# A Nanobody on the Acidic Face of an F420-Dependent Oxidoreductase

## The site and the starting design

A tryptophan on a helix marks this site. It is a broad aromatic surface with acidic residues as neighbors, so a binder must offer it something nonpolar while coping with the negative charge around it. The target is a PPOX class F420-dependent oxidoreductase from Acrocarpospora, and the binder is a nanobody, a single antibody domain that reaches the site mainly through its long third loop, CDR3.

Structures and binding outcomes alike are computed here; none of them has been measured.

Target sequence: MSGSQLGGEGGYVGAMEQREARERFLRARAGVLGTGGSDDGPHLVPIVFVVEGDVIAFAVDHKPKRTKDLRRLRNIARDDRVCVLVDHYEEDWTRLWWVRADGRAGVVEDAGVQEEWIGRLVERYEQYREQRPEGPVVAISVERWRGWSYQALDE

Starting nanobody sequence: EVQLVESGGGLVQPGGSLRLSCAASGFTISDYAMAWFRQAPGKEREGVSGIRTKDGSTYYADSVKGRFTISSDNAKNTVYLQMNSLRPEDTAVYYCARVVGSSPTFPTRLVIAYWGKGTLVTVSS

Folding the sequences together gives this model.
């Protein structure tokens, strides 16, 4: 009995087409950003985000500045390869799925571009309408949308 | 600090050619996608061409295909735009840009991390 049913690749029908993975990602309200390139190993933090085309953007400054905010920026500066995972868990395991965007991140330095992204974030999230983010904005240029869903066994 | 310095702009007659250069410092261009944008008077800045410097993959706006060629010299940390068969509608300030990451996505303004200062190209008879 294989122990890799949650999020495994290959071995069963469940891999998503890239277009479907992107569509599920777009509907999600939160995800987990993975960064590397640090002596401490992988780093994971929750983010909320917006997507335009194949670009994911999030604001770093949504609360008082912290060491954690500086760490994710330093990690990206050292190694811009990142991923963002969105998943769906429920007790009916035939309804499980996850999607992951793999790409490269950078801080948006152009003030006009940053303001465009912040505007999209404010439109999507009530908390940002109440307290507008000041940035910086990180943009992720997605190279690959991957996903898996359980339900296609024995089709 | 990241810097992008464009050069090679100038006045040229229709049908002529120019070669723009973008010298990059503060980062290694082979780790990124690089792009040229242009902005004509009274218009919005638009993408012209992009290159993924690691493998040489290129993209062109329809309006410049067959006339413009983007290239890079990774050893010199420099990106070029060869512009041939120039037309008056190519008159614009041309900007070198570093794309966020090395993604092959066609460069829109939303994916630009850094802009150069620009170099003016005027095509006039």
């Amino acid at each position: 009995m294989s122990g890799s049913q949650l999020g495994g690749e290959g071995g069963y029908v469940g891999a998503m087409e890239q277009r479907e993975a992107r569509e599920r990602f777009l509907r999600a309200r939160a995800g987990v950003l993975g960064t590397g390139g640090s002596d401490d190993g992988p780093h994971l933090v929750p983010i909320v985000f917006v997507v335009e085309g194949d670009v994911i953007a999030f604001a770093v400054d949504h609360k008082p500045k912290r060491t954690k905010d500086l760490r994710r920026l330093r990690n990206i500066a050292r190694d811009d390869r990142v991923c963002v995972l969105v998943d769906h868990y429920e007790e009916d395991w035939t309804r499980l799925w996850w999607v992951r965007a793999d790409g490269r991140a950078g801080v948006v330095e152009d003030a006009g571009v940053q303001e465009e992204w912040i505007g999209r974030l404010v439109e999507r999230y009530e908390q940002y309408r109440e307290q507008r983010p000041e940035g910086p904005v990180v943009a992720i240029s997605v190279e690959r949308w991957r996903g898996w869903s359980y339900q296609a066994l024995d089709e | 600090e990241v810097q992008l310095v464009e050069s090679g702009g100038g006045l040229v007659q229709p049908g002529g050619s120019l070669r723009l250069s973008c010298a990059a410092s503060g980062f290694t261009i082979s780790d990124y996608a690089m792009a040229w944008f242009r902005q004509a008077p009274g218009k919005e800045r638009e993408g012209v061409s992009g290159i993924r410097t690691k493998d040489g993959s290129t993209y062109y706006a329809d309006s410049v295909k067959g006339r413009f060629t983007i290239s890079s010299d990774n050893a010199k940390n420099t990106v070029y735009l060869q512009m041939n068969s120039l037309r008056p509608e190519d008159t614009a300030v041309y900007y070198c840009a570093r794309v966020v990451g090395s993604s092959p996505t066609f460069p829109t303004r939303l994916v630009i991390a850094y802009w150069g200062k620009g170099t003016l190209v005027t095509v006039s008879s």

Residue numbers count along each chain as shown, not by an antibody numbering scheme.

The tryptophan is the target's Trp117. In the starting model, the binder's Leu110 lies against it and against the target's Glu52 and Glu116, and the backbone of Leu110 hydrogen-bonds to Trp117. Beside it, the binder's Arg109 forms a salt bridge with Glu116. Farther along CDR3, Val111 rests on the target's Val55, Tyr114 sits against Glu109, and Ala113 pairs backbone to backbone with Glu109. The framework residue Trp115 covers Asp110.

At the other end of the loop, Val100 contacts the target's Gly106 and Ala139, Ser102 hydrogen-bonds to Arg104, and Ser103 hydrogen-bonds to Ser141. One awkward feature is Lys54 in CDR2, which sits near Arg104, positive facing positive.

## Gly101 and the far end of CDR3

The first design changes two CDR3 positions, Gly101Asp + Tyr114His. The variant's grip on the target is predicted to be far looser than before. In the working design, Gly101 just grazes the target's Asp80, while Tyr114 lies on Glu109. The model finds no dependable placement for either new side chain. Glycine has no side chain, so the bulk of aspartate may be hard to fit, though the pair does not show which change matters more. The starting design stays in place.

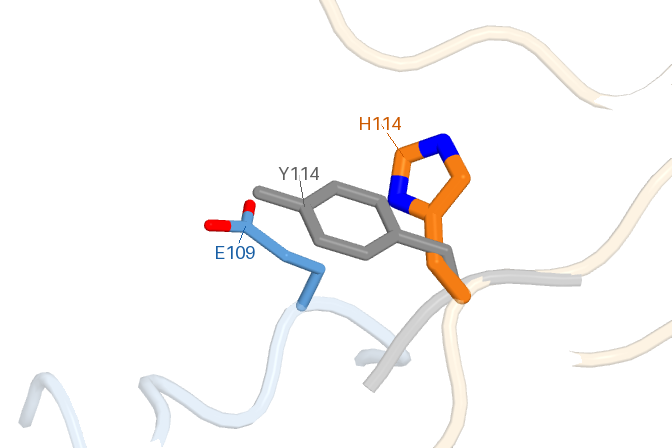
Close-up of Tyr114His laid onto the earlier design's pose, with the old side chain gray, the new one orange and the target's Glu109 blue. Dashes in these pictures mark polar contacts in a single prediction; only those that persist from model to model count as bonds in the text.

Next comes Gly101Asn + Val111Ile. Model output for this pair: severely impaired binding to the target. Gly101 again starts with only a light touch on Asp80, and Val111 starts against the target's Val55. Neither replacement settles into a trustworthy position. Asparagine is uncharged, but it still adds bulk at the glycine, which may be the difficulty. Isoleucine is also larger than valine, so the blame cannot be divided. The working design is unchanged.

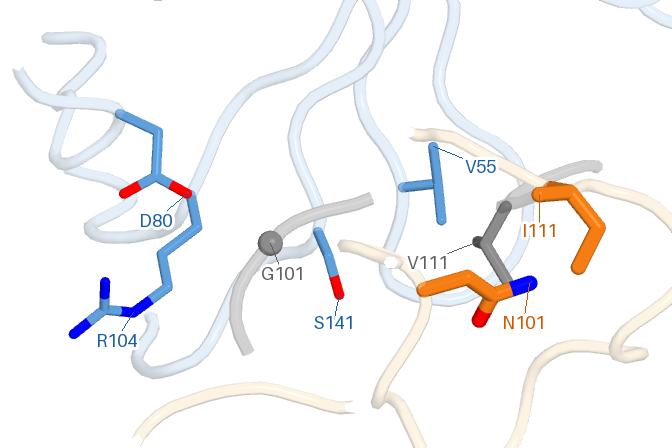
Close-up of Gly101Asn and Val111Ile, with the target's Val55, Asp80, Arg104 and Ser141 drawn.

The following design is Ala113Ser + Tyr114Asn. Benchmarked against the working design, this variant is predicted to rank higher for binding. Position 113 keeps a backbone-to-backbone hydrogen bond, but its partner moves from the target's Glu109 to the adjacent Asp110. At 114, the broad contact of tyrosine with Glu109 shrinks to a light touch by asparagine. Small polar side chains may suit this acidic stretch better, although the contacts alone do not prove it. Both changes are carried forward.

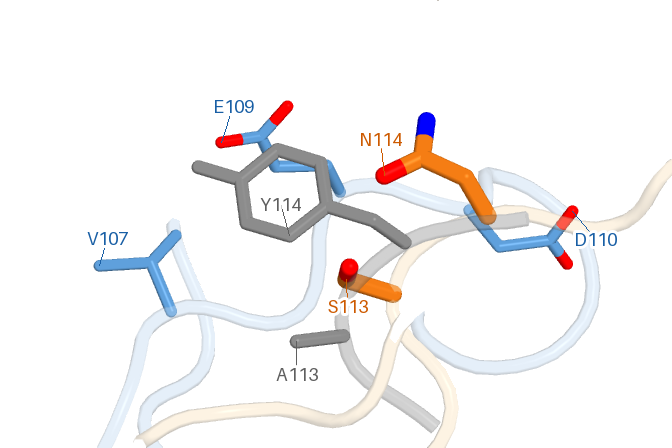
Close-up of Ala113Ser and Tyr114Asn, with the target's Val107, Glu109 and Asp110 drawn.

## The middle of the loop, from Gly101 to Pro104

Two more CDR3 residues change in Ser103Asn + Ile112Leu. For the binder carrying them, association with the target is predicted to be disfavored relative to the working design. Asn103 keeps the hydrogen bond to the target's Ser141 and gains contact with its surface. Leu112 still brushes Val108 and Val113 but leaves Asp110. Elsewhere, the binder's Val100 gains contact with Ala105, and its Arg52, in CDR2, moves out of the target Arg104's like-charged neighborhood. These contacts do not explain the loss. The working design stands.

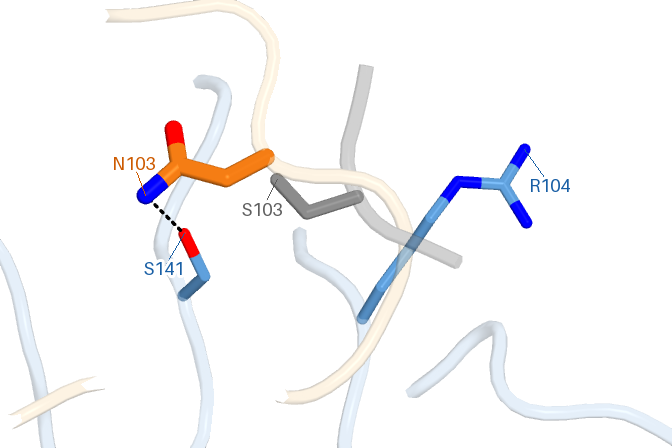
Close-up of Ser103Asn, with the target's Arg104 and Ser141 drawn.

The next design is Gly101Lys + Pro104Ile. It is predicted to show far weaker binding than the working design. Gly101 now skims the target's Asp80, Ala105 and Gly106, and Pro104 covers part of Glu143. With the changes in place, neither residue has a reliable modelled position. Lysine puts a long side chain where glycine has none, and that added size may be hard to accommodate. The effect of Pro104Ile remains unseparated, and neither change is kept.

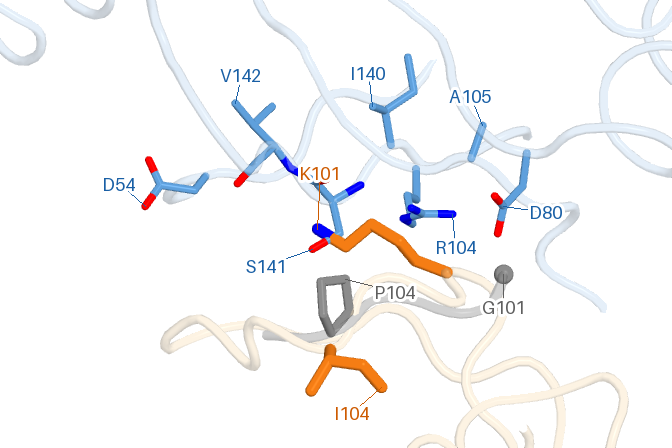
Close-up of Gly101Lys and Pro104Ile laid onto the earlier design's pose, with target residues including Asp80, Arg104, Ala105 and Ser141 drawn.

Gly101 changes again in Gly101Thr + Ser113Ala. This variant's grip on the target is predicted to be far looser than before. Before the change, Gly101 makes its usual light contacts and Ser113 pairs with the backbone of the target's Asp110. Afterward, the model cannot place either residue with confidence. Threonine is branched and bulkier than glycine, which may again be too much here. Alanine is what the starting nanobody carries at 113, but this pair does not test its return alone. The working design is retained.

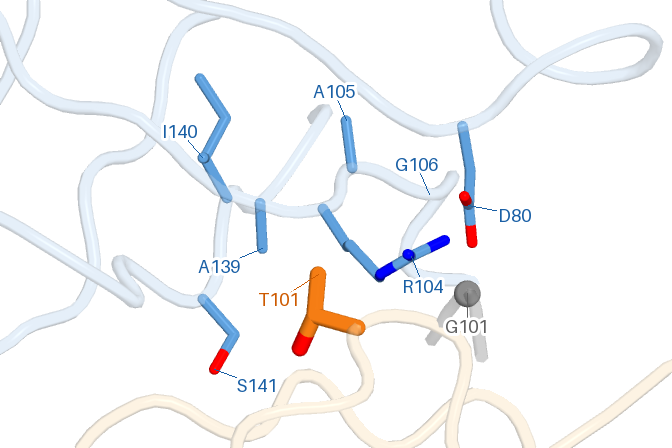
Close-up of Gly101Thr laid onto the earlier design's pose, with target residues including Asp80, Arg104, Ala105 and Gly106 drawn.

## Two arginines facing acids

Attention moves to the helix contact with Arg109Lys + Ile112Trp. Model output for this design: severely impaired binding to the target. Arg109 begins in a salt bridge with the target's Glu116, while Ile112 only brushes Val108, Asp110 and Val113. No convincing position emerges for Lys109 or Trp112. Lysine keeps the positive charge, so the great bulk of tryptophan may be the larger burden, but the two changes are not isolated. The working design keeps arginine and isoleucine.

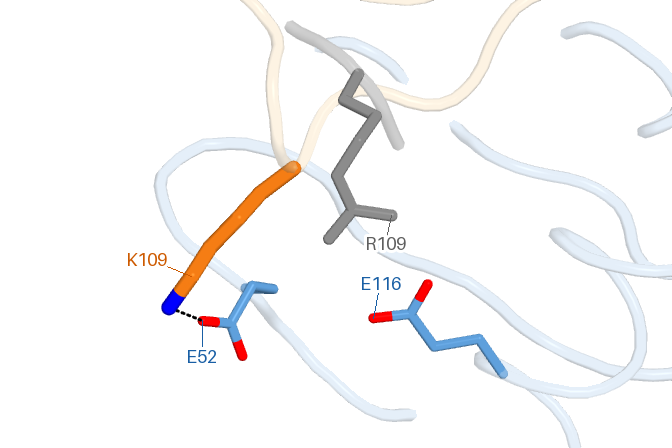
Close-up of Arg109Lys, with the target's Glu52 and Glu116 drawn.

The other arginine changes in Arg98Pro + Ser113Asn. Benchmarked against the working design, this variant is predicted to rank far lower for binding. Arg98 forms a salt bridge with the target's Glu109, close to where Ser113 pairs with the backbone of Asp110. The model commits to no clear arrangement for Pro98 or Asn113. Proline has no charge to offer Glu109, a probable part of the loss, while the share due to asparagine is unknown. Neither change is carried forward.

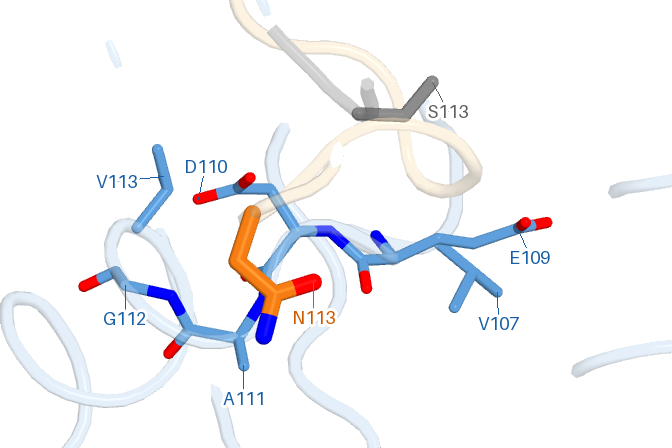
Close-up of Ser113Asn laid onto the earlier design's pose, with target residues including Val107, Glu109 and Asp110 drawn.

## Ser102 beside Asp80

Two neighbors change in Gly101Ser + Ser102Gly. For the binder carrying them, association with the target is predicted to be strongly disfavored relative to the working design. In that design Ser102 has a double hold on the target's Asp80, one hydrogen bond from its backbone and another from its side chain. The new pair has no dependable pose. Glycine has no side chain with which to keep the second bond, a reasonable explanation for some of the loss. The working design remains.

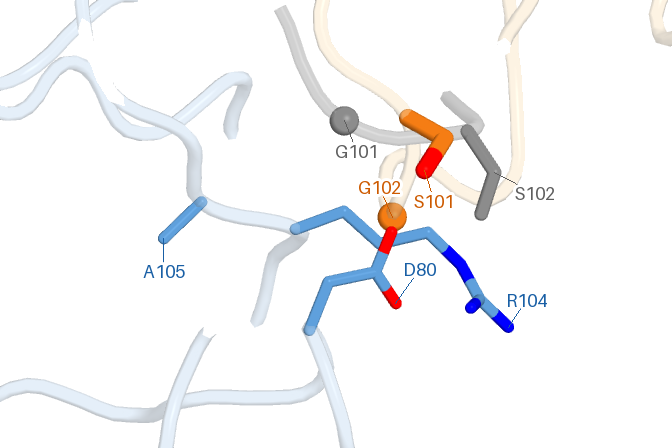
Close-up of Gly101Ser and Ser102Gly laid onto the earlier design's pose, with the target's Asp80, Arg104 and Ala105 drawn.

Ser102 changes differently in Ser102Pro + Ile112Val. This variant is expected to show far weaker binding than the working design. The same two hydrogen bonds to Asp80 are at stake, along with the light contacts of Ile112 on the target's Val108, Asp110 and Val113. Neither Pro102 nor Val112 is placed with any certainty. Proline's side chain is nonpolar and cannot replace serine's hydrogen bond, which may contribute. Ile112Val is a modest trim, but its own effect is hidden here. Both changes are dropped.

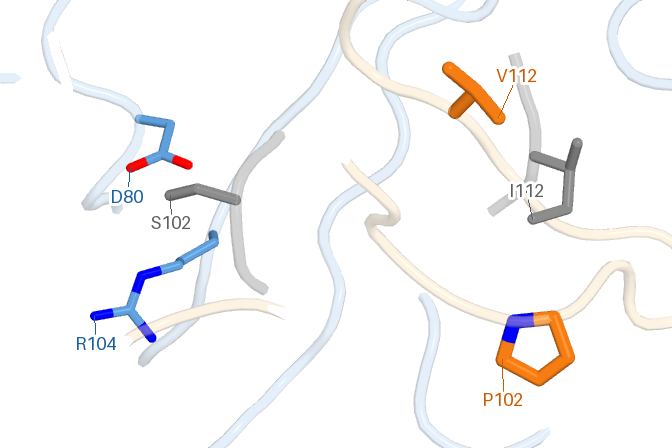
Close-up of Ser102Pro and Ile112Val, with the target's Asp80 and Arg104 drawn.

## The outer loop and the Val55 contact

The next design is Val99Met + Thr108Asn. Its grip on the target is predicted to be tighter than before. Position 99 has no lasting contact with the target as either valine or methionine. Position 108 touches the target's Val55 only lightly, both as threonine and as asparagine. Nothing in these contacts accounts for the gain, and the two changes cannot be ranked against each other. Both enter the working design.

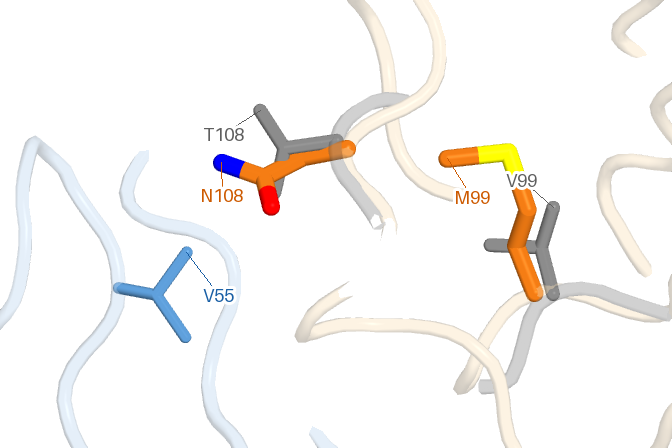
Close-up of Val99Met and Thr108Asn, with the target's Val55 drawn.

Phe106Gly + Ile112Val follows. Model output for this design: severely impaired binding to the target. The binder's residue 106 has no steady target contact before or after, and Val112 keeps its light touch on Val108 and Val113 while losing Asp110. Yet the whole pose shifts: the binder's Ser103 loses its hydrogen bond to Ser141, and Leu110 comes away from Glu52. Phe106 may help hold the loop in shape, since replacing a large aromatic side chain with glycine removes much bulk. The working design keeps Phe106 and Ile112.

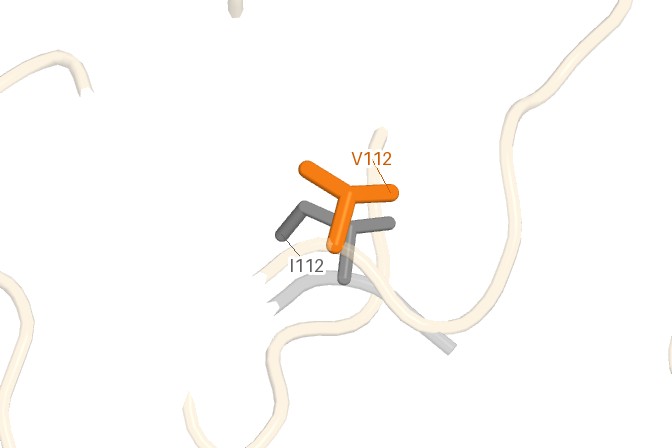
Close-up of Ile112Val, where no target residue is close enough to be drawn.

The loop's middle changes again in Ser103Leu + Pro104Ser. Benchmarked against the working design, this variant is predicted to rank lower for binding. Leu103 lies against the target's Ser141 but gives up the hydrogen bond that Ser103 makes there. At 104, proline's contact with Glu143 disappears when serine takes its place. A nonpolar leucine is probably a poorer partner for the polar Ser141, though the lost proline contact may matter too. The earlier residues are retained.

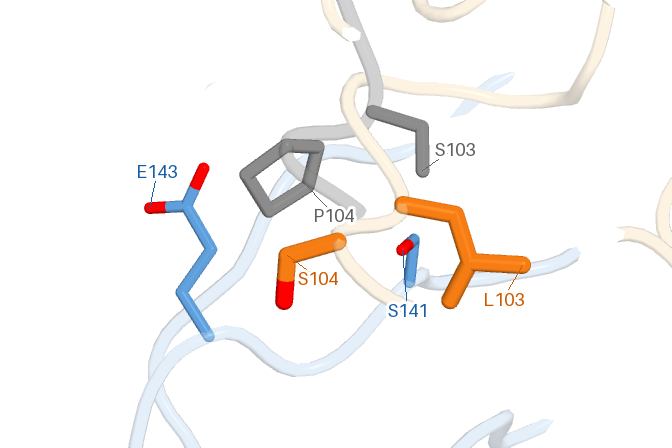
Close-up of Ser103Leu and Pro104Ser, with the target's Ser141 and Glu143 drawn.

Three changes come together in Ser102Pro + Leu110Glu + Ser113Arg. For the binder carrying them, association with the target is predicted to be strongly disfavored relative to the working design. They replace the double hold of Ser102 on Asp80, the contacts of Leu110 with Glu52, Glu116 and Trp117, and the backbone pairing of Ser113 with Glu109 and Asp110. No credible pose replaces them. Glu110 would bring negative charge toward Glu52 and Glu116, a likely source of repulsion, but its share of the loss is not isolated. The working design is untouched.

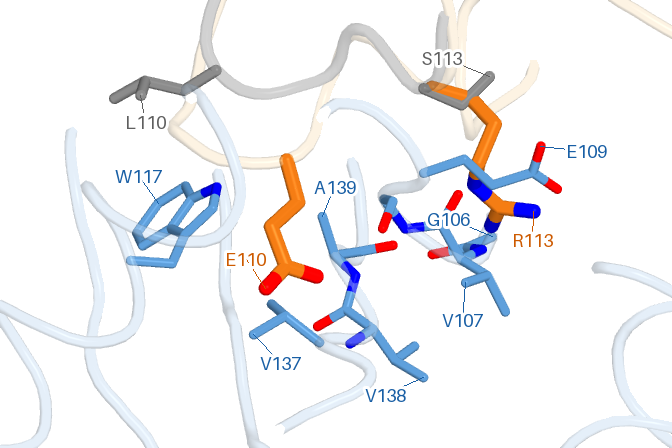
Close-up of Leu110Glu and Ser113Arg laid onto the earlier design's pose, with target residues including Gly106, Val107, Glu109 and Trp117 drawn.

Another triple design is Pro107Leu + Val111Ala + Ile112Val. It is predicted to show stronger binding than the working design. Position 107 has no steady target contact in either form. Ala111 touches Val55 more lightly than valine does, and Val112 keeps only Val108 and Val113. The gains lie nearby: the side chain of Asn108 now hydrogen-bonds to the backbone of the target's Glu52, and that of Ser113 to the backbone of Val107. These added polar contacts may outweigh the trimmed nonpolar ones. All three changes are carried forward, with no single one credited.

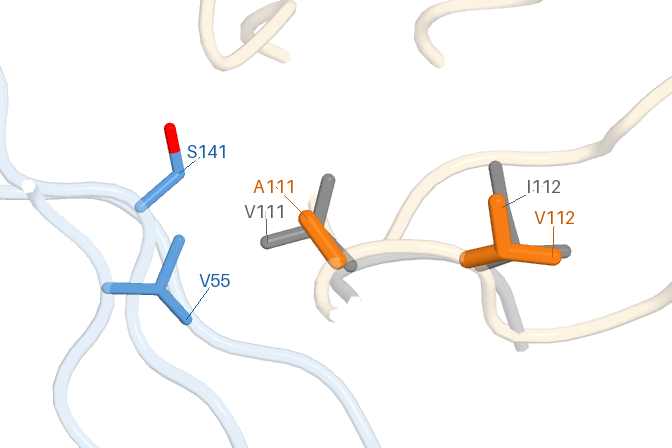
Close-up of Val111Ala and Ile112Val, with the target's Val55 and Ser141 drawn.

## Leu110 and the charged rim

Gly101Ser + Leu110Met returns to two familiar positions. This variant's grip on the target is predicted to be no tighter or looser than before. Ser101 rests on the target's Arg104 and Ala105. Met110 loses Glu52 but keeps Glu116, Trp117 and the backbone hydrogen bond to Trp117. Elsewhere, Val100 reaches Val108 and Ala111 sits more firmly on Val55, while Asn114 loses its packing on Glu109 and Arg52 comes near the like-charged Arg104. Methionine is nonpolar, as leucine is, which may be why the Trp117 contact survives. The working design is kept.

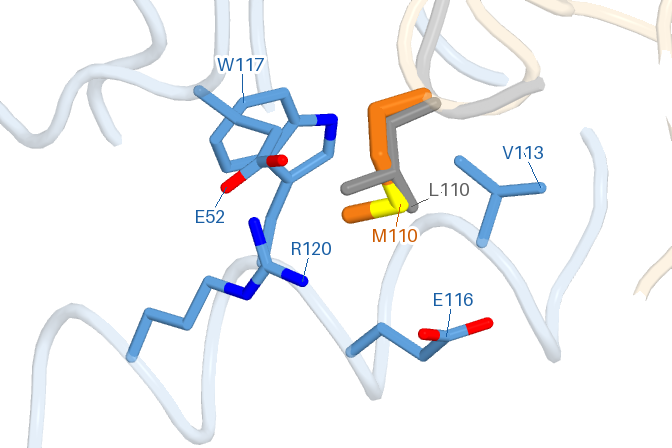
Close-up of Leu110Met, with target residues including Glu52, Glu116 and Trp117 drawn.

The acidic edge is tested by Arg98Ile + Ser113Asp. Model output for this pair: severely impaired binding to the target. Ile98 makes no steady contact, so the salt bridge with Glu109 is gone. Asp113 keeps its backbone pairing with Glu109 and Asp110, and its side chain still bonds to the backbone of Glu109, but the bond to Val107 is lost and its negative charge now sits near that of Glu109. Asn114 also loses its hydrogen bond to Glu109. Removing a positive charge and adding a negative one probably works against this acidic stretch. Neither change is kept.

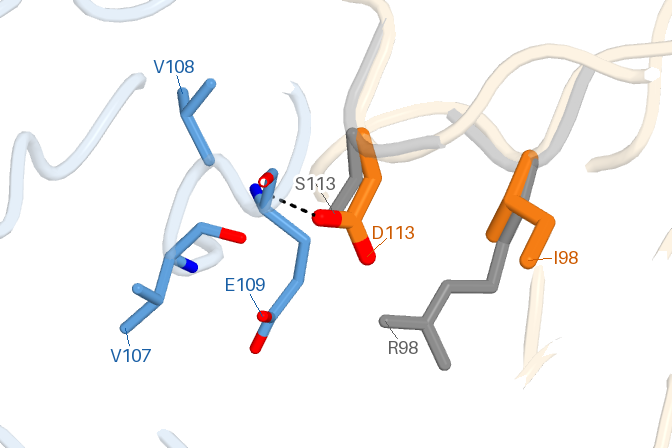
Close-up of Arg98Ile and Ser113Asp, with the target's Val107, Val108 and Glu109 drawn.

The next design combines Arg52Gly + Asn108Asp + Arg109Ser. Benchmarked against the working design, this variant is predicted to rank lower for binding. Arg52 gives up a light touch on the target's Glu143. Asp108 stays on Val55 but loses the side-chain hydrogen bond to the backbone of Glu52. Ser109 trades the salt bridge with Glu116 for a faint contact with Val113. Ala111 gains contact with Val55, while Asn114 loses its packing on Glu109. Less positive charge on the binder probably suits this acidic surface poorly, but the three changes share the result. The working design stands.

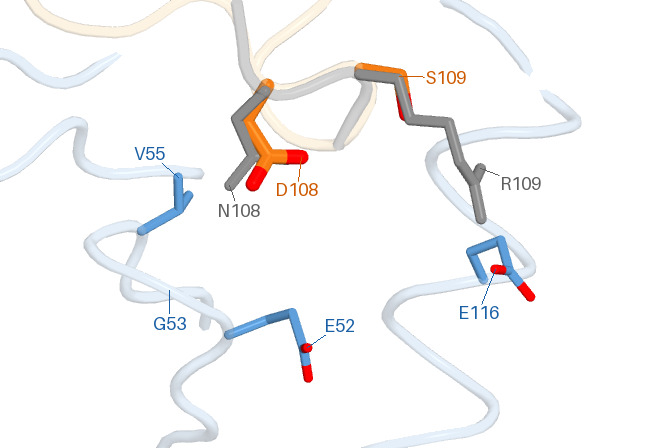
Close-up of Asn108Asp and Arg109Ser, with the target's Glu52, Gly53, Val55 and Glu116 drawn.

## The finished interface

The best design is therefore the one that carries Val99Met, Pro107Leu, Thr108Asn, Val111Ala, Ile112Val, Ala113Ser and Tyr114Asn. It is predicted to bind far better than the starting nanobody, and its modelled interface is confident.

Final nanobody sequence: EVQLVESGGGLVQPGGSLRLSCAASGFTISDYAMAWFRQAPGKEREGVSGIRTKDGSTYYADSVKGRFTISSDNAKNTVYLQMNSLRPEDTAVYYCARMVGSSPTFLNRLAVSNWGKGTLVTVSS

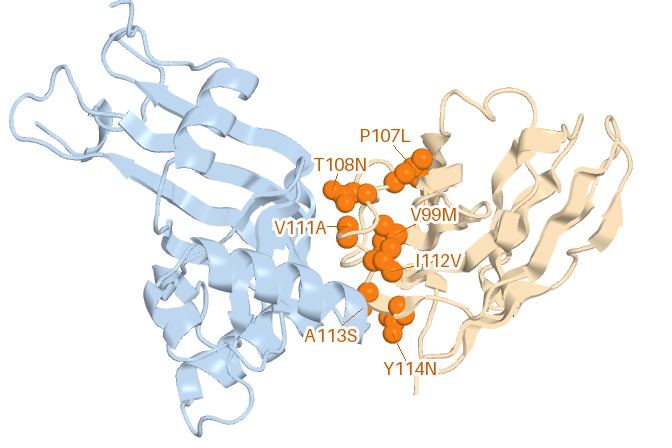
The whole final complex, with the target pale blue, the binder pale orange and the side chains that differ from the start shown as orange spheres.

## What this target wants from a binder

The predictions favor a nonpolar side chain at binder position 110, facing Trp117. Leucine serves, and methionine appears tolerable, at least alongside Gly101Ser. Glutamate is best avoided near Glu52 and Glu116, although it was tried only with other changes.

They also favor positive charge opposite the acids: Arg98 for Glu109 and Arg109 for Glu116. Every design that replaces either arginine is predicted to be worse, always with companion changes. Lysine at 109 is not cleared or condemned by its single pairing with a bulky tryptophan.

Small polar residues suit the edges. Ser102 holds Asp80, and Ser103 bonds to Ser141 in the earlier models and to Glu143 in the final one. Ser113 and Asn114 serve the stretch from Val107 to Asp110, and Asn108 reaches the backbone of Glu52. Extra negative charge at 108 or 113 looks unwise.

Position 101 favors glycine. Serine gives a mixed picture, holding even beside Leu110Met but falling far behind beside Ser102Gly, while the larger aspartate, asparagine, lysine and threonine all appear in designs predicted to be much worse. Small nonpolar residues work at 111 and 112 in the final combination, and Phe106 looks worth keeping even without touching the target. Because no change was tested alone, each of these preferences is a lead to test, not a settled rule.